User: What is the target, and where does the binder sit on it?

Target sequence: MVSEKLEAKLNELLNGEMEAHHVYTQAAAWASAHKFEGVTKFFLGHAKEEMGHMLKFFEFLDDLGAQIALHGHQRPVISAGNVRELFLRIQEEERKVTAHIVEAITLARAENSFETDSFLEWFSREQHEEEKLCRKILDRIDLIGEGPHTAYFIDKELGSLAA

Starting binder sequence: MSASNEEILKRVKAQVLPVVKAKAKELRRRLKKLKSKKAKFEAQKEIIAQVFEALAAILEANGVTSEEVLKKSLDFAWDLMKKYLGL

Predicted structure:
Amino acid sequence: MVSEKLEAKLNELLNGEMEAHHVYTQAAAWASAHKFEGVTKFFLGHAKEEMGHMLKFFEFLDDLGAQIALHGHQRPVISAGNVRELFLRIQEEERKVTAHIVEAITLARAENSFETDSFLEWFSREQHEEEKLCRKILDRIDLIGEGPHTAYFIDKELGSLAA
Amino acid sequence: MSASNEEILKRVKAQVLPVVKAKAKELRRRLKKLKSKKAKFEAQKEIIAQVFEALAAILEANGVTSEEVLKKSLDFAWDLMKKYLGL
Repeated sequence: MVSEKLEAKLNELLNGEMEAHHVYTQAAAWASAHKFEGVTKFFLGHAKEEMGHMLKFFEFLDDLGAQIALHGHQRPVISAGNVRELFLRIQEEERKVTAHIVEAITLARAENSFETDSFLEWFSREQHEEEKLCRKILDRIDLIGEGPHTAYFIDKELGSLAA
Repeated sequence: MSASNEEILKRVKAQVLPVVKAKAKELRRRLKKLKSKKAKFEAQKEIIAQVFEALAAILEANGVTSEEVLKKSLDFAWDLMKKYLGL
């Protein structure tokens, strides 16, 4: 059983995963509009992963007998001039999610909610992998460099990650 | 791909290979002298840019107009760079 404060924090994280799902879907829409087929597939795949993350929170709250409260969020705005800028925006969003997970773990530990702490540690490891992937992608974009070849290789590289 | 395009691609690959090998040798010499990860990364970027610049000149010199030959030439150069530069 968890406190009302921890229950509210877990619902905040659940809703954050729904927001992340929309952010990745909007990023896919940006990529599609700019004719990046591989980048589109990459972001659609990650949008599905974020929905899966939301469902993990749903299942955990439901197992606790806690209230599950969905709410609205702001329309995601993706304003990028190129794929590199898009991934910088995604990196910022992932860092915010990581910070929210750390806050929830801190609260869970302060309340001796070891089951919640254990559950959230999976997300902590997942966020480390997500941030590592963003850095790898940004580094690869930088190695490819600027030129007539850039769009081709970026799309090919991101498309191969989606497979 | 047409037989003409296959011959053009063969000539491009033959011209790209020595460029990549020479740039890989240059990069290895520079990396031995560099200390930081940032400096090593910037050296890699510079070498990759030089290979793509050389490739552009090779493609122009061979009159490449086929998108298929262009894509295969790009892939060949990139795969070679991954192999010889350790990417």

Expert: The target is a ferritin from Alphaproteobacteria, a member of the family of iron-storage proteins. The site lies near its C-terminus, on two helical stretches and the loop between them. The design is an 87-residue minibinder that faces this site with its second and third helices. Every structure and outcome here is computed, not measured in an assay.

At the start, the binder's helix 2 lies against target Asp139, Asp142 and Leu143 and reaches along to His149 and Phe153. Its helix 3 meets target Arg140, Ile144, Tyr152, Phe153, Lys156 and Glu157.

User: What does D75E, on the binder's helix 3, do to the starting design?

Expert: The predicted effect is strongly negative. Binder Asp75 rests against target Tyr152, hydrogen-bonds to it and forms a salt bridge with target Lys156. With glutamate, the prediction finds no reliable placement for the binder. The charge is unchanged, so the likely problem is geometry: an extra methylene may carry the carboxylate past its partners. The starting design remains the best design so far.

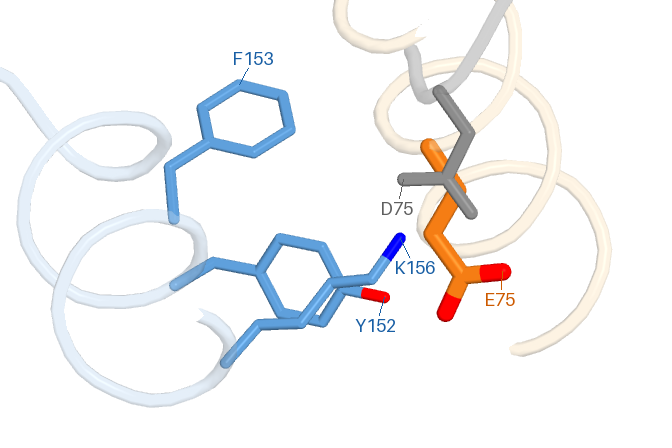
D75E on the binder beside target Tyr152, Phe153 and Lys156, with the old side chain in gray, the new one in orange and target residues in blue. These views use one predicted model apiece and draw its polar contacts as dashes; only those that persist from model to model count as bonds in the text.

User: What about F41N, on helix 2?

Expert: That mutation gives a predicted loss. Binder Phe41 lies across target Asp139, Asp142 and Leu143, whereas Asn41 makes no lasting contact with the target, probably because it is too short. Elsewhere, binder Gln44 picks up target Leu143 and binder Ile48 picks up Ile144, but binder Trp78 loses its hydrogen bond to Glu157. The mutation is not kept.

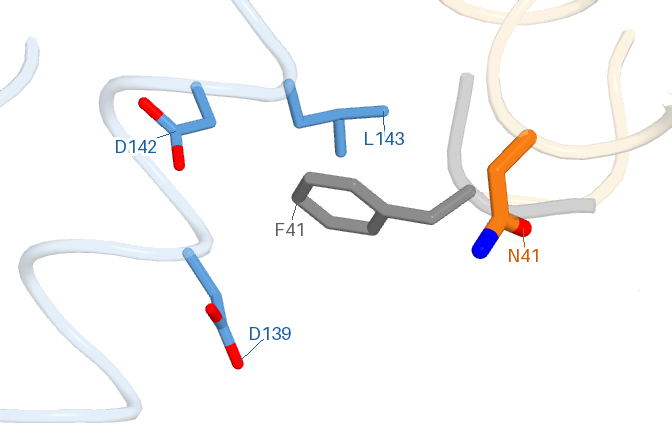
F41N on the binder, with target Asp139, Asp142 and Leu143.

User: How does L74T, on helix 3, fare?

Expert: It brings a large predicted loss. Binder Leu74 nestles against the aromatic rings of target Tyr152 and Phe153, and the threonine design has no dependable bound arrangement. Threonine is shorter and branches at its beta carbon, so it may both fall short of the rings and sit less comfortably in a helix. Leu74 stays.

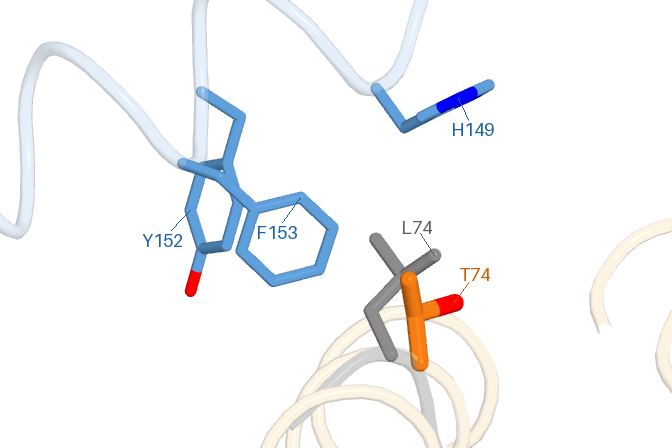
L74T on the binder, with target His149, Tyr152 and Phe153.

User: And L74V at the same position?

Expert: Here too the predicted effect is strongly negative. Leucine's contacts with target Tyr152 and Phe153 give way to a complex too uncertain to describe. Valine has roughly threonine's shape without the hydroxyl, which suggests that polarity alone does not explain the threonine result. Short reach and beta branching are what the two share. This design is also set aside.

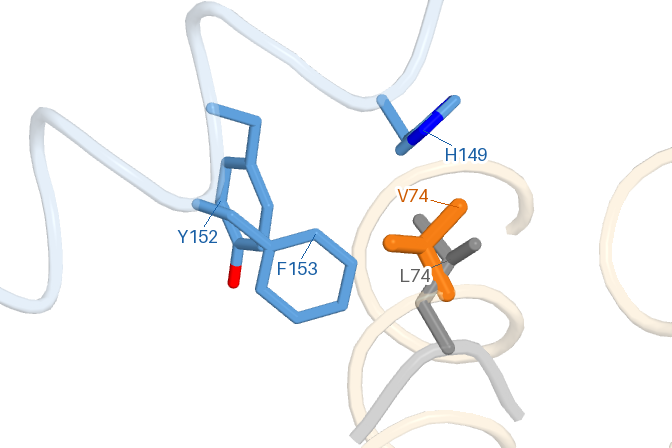
L74V on the binder, near target His149, Tyr152 and Phe153.

User: What happens with K45A, on helix 2?

Expert: A large loss is predicted. Binder Lys45 lies along target Asp142 and Leu143, and with alanine the binder no longer settles convincingly on the target. Lysine offers a hydrocarbon stem that suits a leucine and a positive tip that suits an aspartate. Alanine probably supplies too little of the first and has none of the second, and Lys45 is retained.

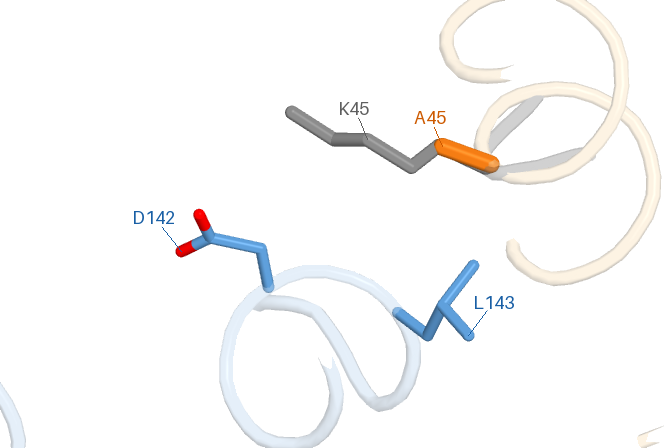
K45A, with the variant laid onto the earlier design's pose, beside target Asp142 and Leu143.

User: What does K45Y do there?

Expert: Its predicted effect is strongly negative as well. No trustworthy pose shows whether tyrosine could take over lysine's contacts with target Asp142 and Leu143. Bulk alone appears insufficient, perhaps because a rigid, neutral ring fits poorly beside the acidic residue. The best design so far is unchanged.

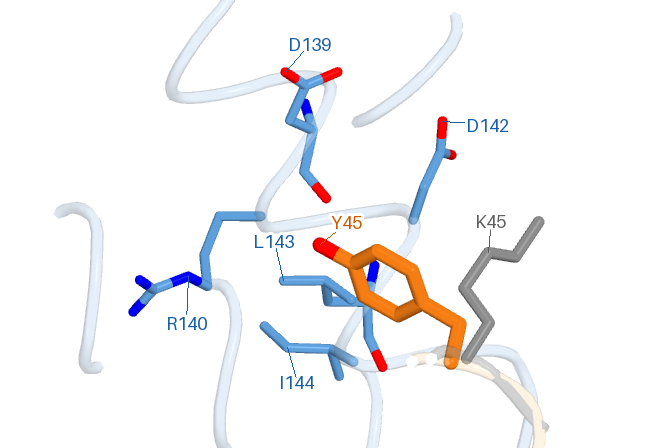
K45Y, with the variant laid onto the earlier design's pose, among target Asp139, Arg140, Asp142, Leu143 and Ile144.

User: And K45W?

Expert: This is another large predicted loss, and it is dropped. With tryptophan replacing the lysine that meets target Asp142 and Leu143, the binder's position is again unresolved. Alanine, tyrosine and tryptophan differ widely in size, yet all lack a flexible, positively charged chain. That is a plausible common cause, though these designs cannot separate charge from shape.

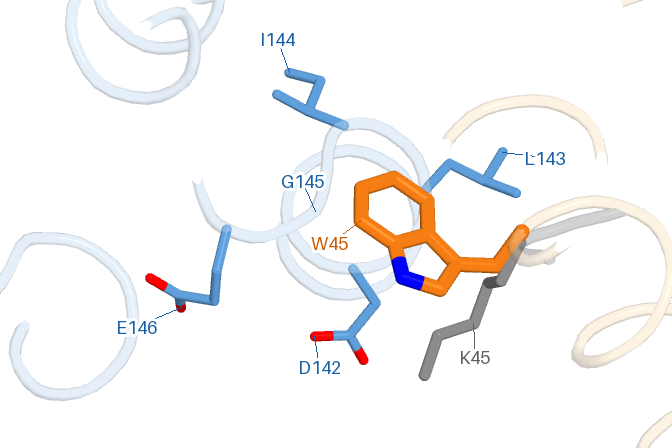
K45W, with the variant laid onto the earlier design's pose, among target Asp142, Leu143, Ile144, Gly145 and Glu146.

User: Back on helix 3, how does D75L compare?

Expert: The mutation has a strongly negative predicted effect. Leucine is close to aspartate in size, but its side chain can neither hydrogen-bond to target Tyr152 nor pair with the charge of Lys156. No clear binding mode emerges, which suggests that those polar links help hold helix 3 in place. Asp75 stays.

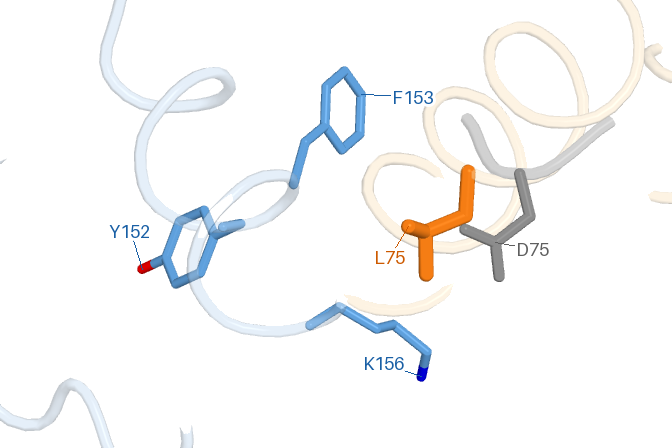
D75L on the binder, with target Tyr152, Phe153 and Lys156.

User: What about K71R, also on helix 3?

Expert: The predicted effect is positive, making this the best design so far. Binder Lys71 leans on target Tyr152, and so does Arg71. The contact changes are elsewhere: binder Gln44 gains target Leu143, and binder Phe52 trades His149 for Ile144 and Thr150. Binder Asp75 keeps its hydrogen bond to Tyr152 but loses its packing there, and binder Trp78 loses its hydrogen bond to Glu157.

Arginine's flat guanidinium group may lie better against a tyrosine ring, but the contacts do not settle the cause. Arg71 is carried forward.

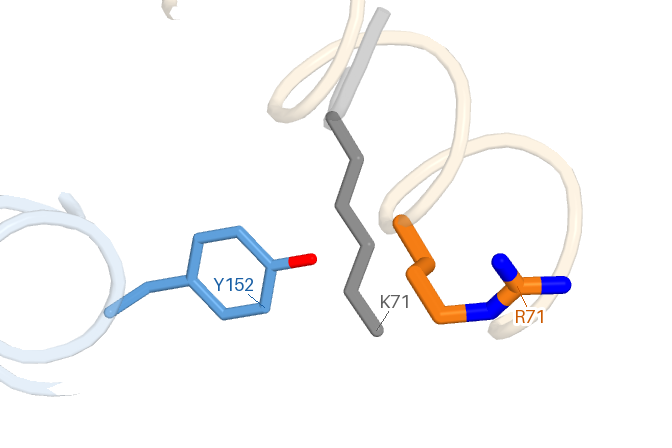
K71R on the binder, beside target Tyr152.

User: With Arg71 in place, what does W78V on helix 3 do?

Expert: It produces a large predicted loss. In the best design so far, binder Trp78 covers target Phe153 and Lys156, while the valine design cannot be placed with confidence. The broad indole can span both an aromatic ring and a lysine's stem, and valine probably leaves much of that surface bare. Trp78 is kept.

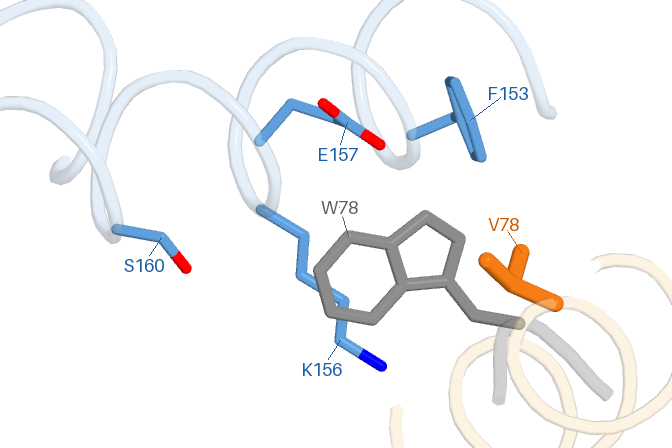
W78V on the binder, with target Phe153, Lys156, Glu157 and Ser160.

User: How does L59N, on helix 2, turn out?

Expert: The predicted effect is strongly negative, so Leu59 stays. This binder residue only grazes target His149, and Asn59 has no consistent target contact. Other contacts shift: binder Gln44, Lys45 and Phe52 lose their packing against target Leu143, Asp142 and Ile144, respectively, while binder Asp75 and Trp78 gain packing against Tyr152 and Arg140.

So faint a direct contact hardly explains the size of the loss. Leucine may instead support the binder's own helices, a job for which polar, helix-weakening asparagine is poorly suited.

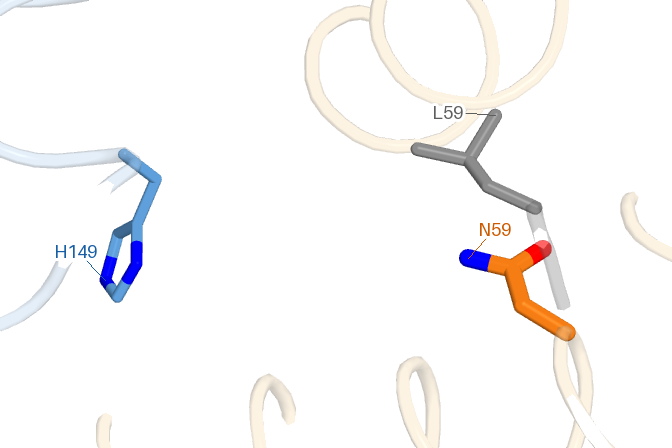
L59N on the binder, near target His149.

User: What is the outcome of L74Y, on helix 3?

Expert: The predicted effect is roughly neutral. Binder Leu74 now touches target His149, Tyr152 and Phe153, and Tyr74 touches the same residues. Around it, binder Phe52, Asp75 and Trp78 gain packing against target His149, Tyr152 and Arg140, respectively, while binder Phe52, Ala56 and Leu70 lose Thr150, Pro148 and His149.

Taken with threonine and valine, this suggests that the position needs enough reach without beta branching, and has room for a ring. With no clear gain, the best design so far keeps Leu74.

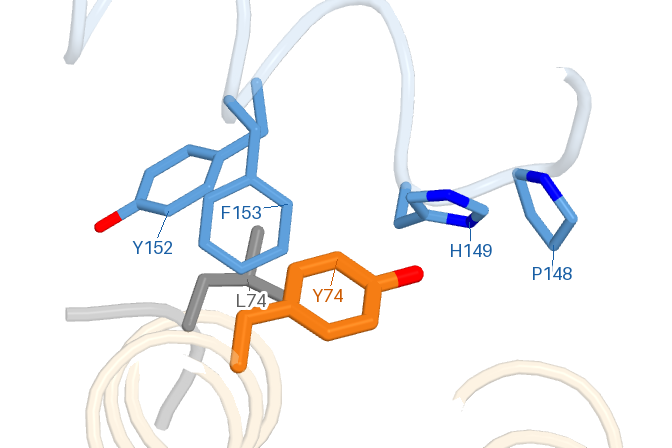
L74Y on the binder, with target Pro148, His149, Tyr152 and Phe153.

User: And D75G, next door?

Expert: A large predicted loss follows. Glycine removes the side chain that hydrogen-bonds to target Tyr152 and pairs with Lys156, and the modelled complex becomes uncertain. Glycine may also loosen the helix. Since lengthening the side chain, making it nonpolar and removing it all fare badly, a precisely placed carboxylate seems to matter. Asp75 is retained.

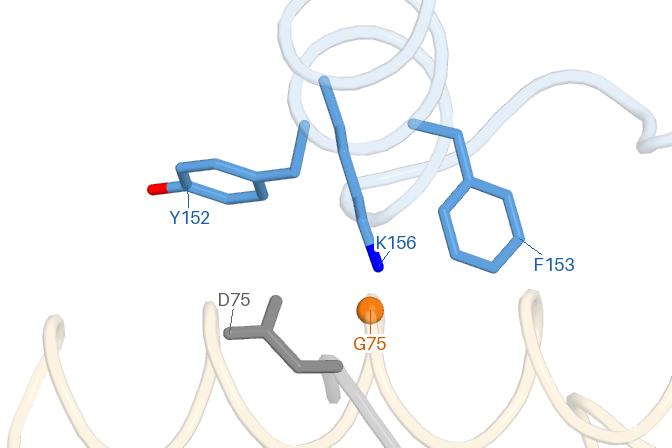
D75G on the binder, beside target Tyr152, Phe153 and Lys156.

User: What does F41R do on helix 2?

Expert: It gives a predicted gain. Before the mutation, binder Phe41 rests on target Asp142 and Leu143. Arg41 keeps the Leu143 contact, forms salt bridges with Asp139 and Asp142, and hydrogen-bonds to the backbone of Asp139. Nearby, binder Lys45 gains its own salt bridge with Asp142.

Arginine seems to preserve the reach that asparagine lacks while adding a charge that complements this acidic patch. The best design so far now carries Arg41 and Arg71.

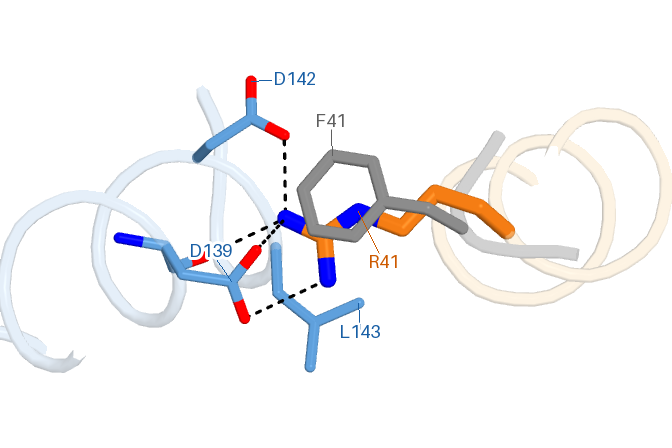
F41R on the binder, with target Asp139, Asp142 and Leu143.

User: How about F52I, further along helix 2?

Expert: The predicted effect is positive, and the mutation is kept. Binder Phe52 contacts target Ile144, Thr150 and Phe153. Ile52 keeps Thr150 but exchanges the others for Gly147 and Pro148 in the target's loop, and binder Asp75 regains its packing against Tyr152. The smaller hydrophobic side chain may let helix 2 fit more snugly against that loop.

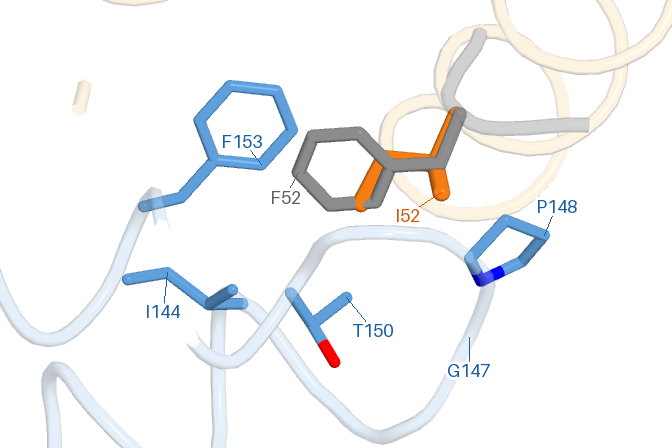
F52I on the binder, among target Ile144, Gly147, Pro148, Thr150 and Phe153.

User: Which design is best overall?

Expert: The one combining K71R, F41R and F52I. It shows a large predicted gain over the start, and its interface is modelled with confidence.

Final binder sequence: MSASNEEILKRVKAQVLPVVKAKAKELRRRLKKLKSKKAKREAQKEIIAQVIEALAAILEANGVTSEEVLRKSLDFAWDLMKKYLGL

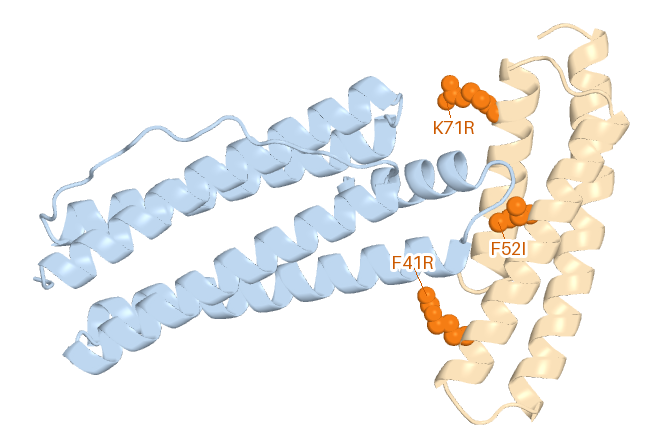
The whole final complex, with the target in pale blue, the binder in pale orange and the side chains that differ from the start as orange spheres.

User: So what does this target want from a binder?

Expert: The predictions favor a hydrophobic center with complementary charges on either side. On the binder's helix 2, that means long, positive side chains at the target's acidic patch: Arg41 and Lys45 both pair with target Asp142 and lie against Leu143, and Arg41 also hydrogen-bonds to the backbone of Asp139. Facing the target's loop, isoleucine is preferred to phenylalanine at binder position 52.

On helix 3, they favor arginine over lysine at 71, and leucine or tyrosine at 74 against target His149, Tyr152 and Phe153. Binder Asp75 supplies a short carboxylate for target Tyr152 and Lys156, and binder Trp78 spreads a broad ring over target Ile144, Phe153, Lys156 and Glu157.

Within the binder, the predictions argue against asparagine at 41, alanine or large aromatics at 45, small beta-branched residues at 74 or 78, and every replacement tried for Asp75, even glutamate. They also favor keeping Leu59 over a polar asparagine, although it scarcely meets the target.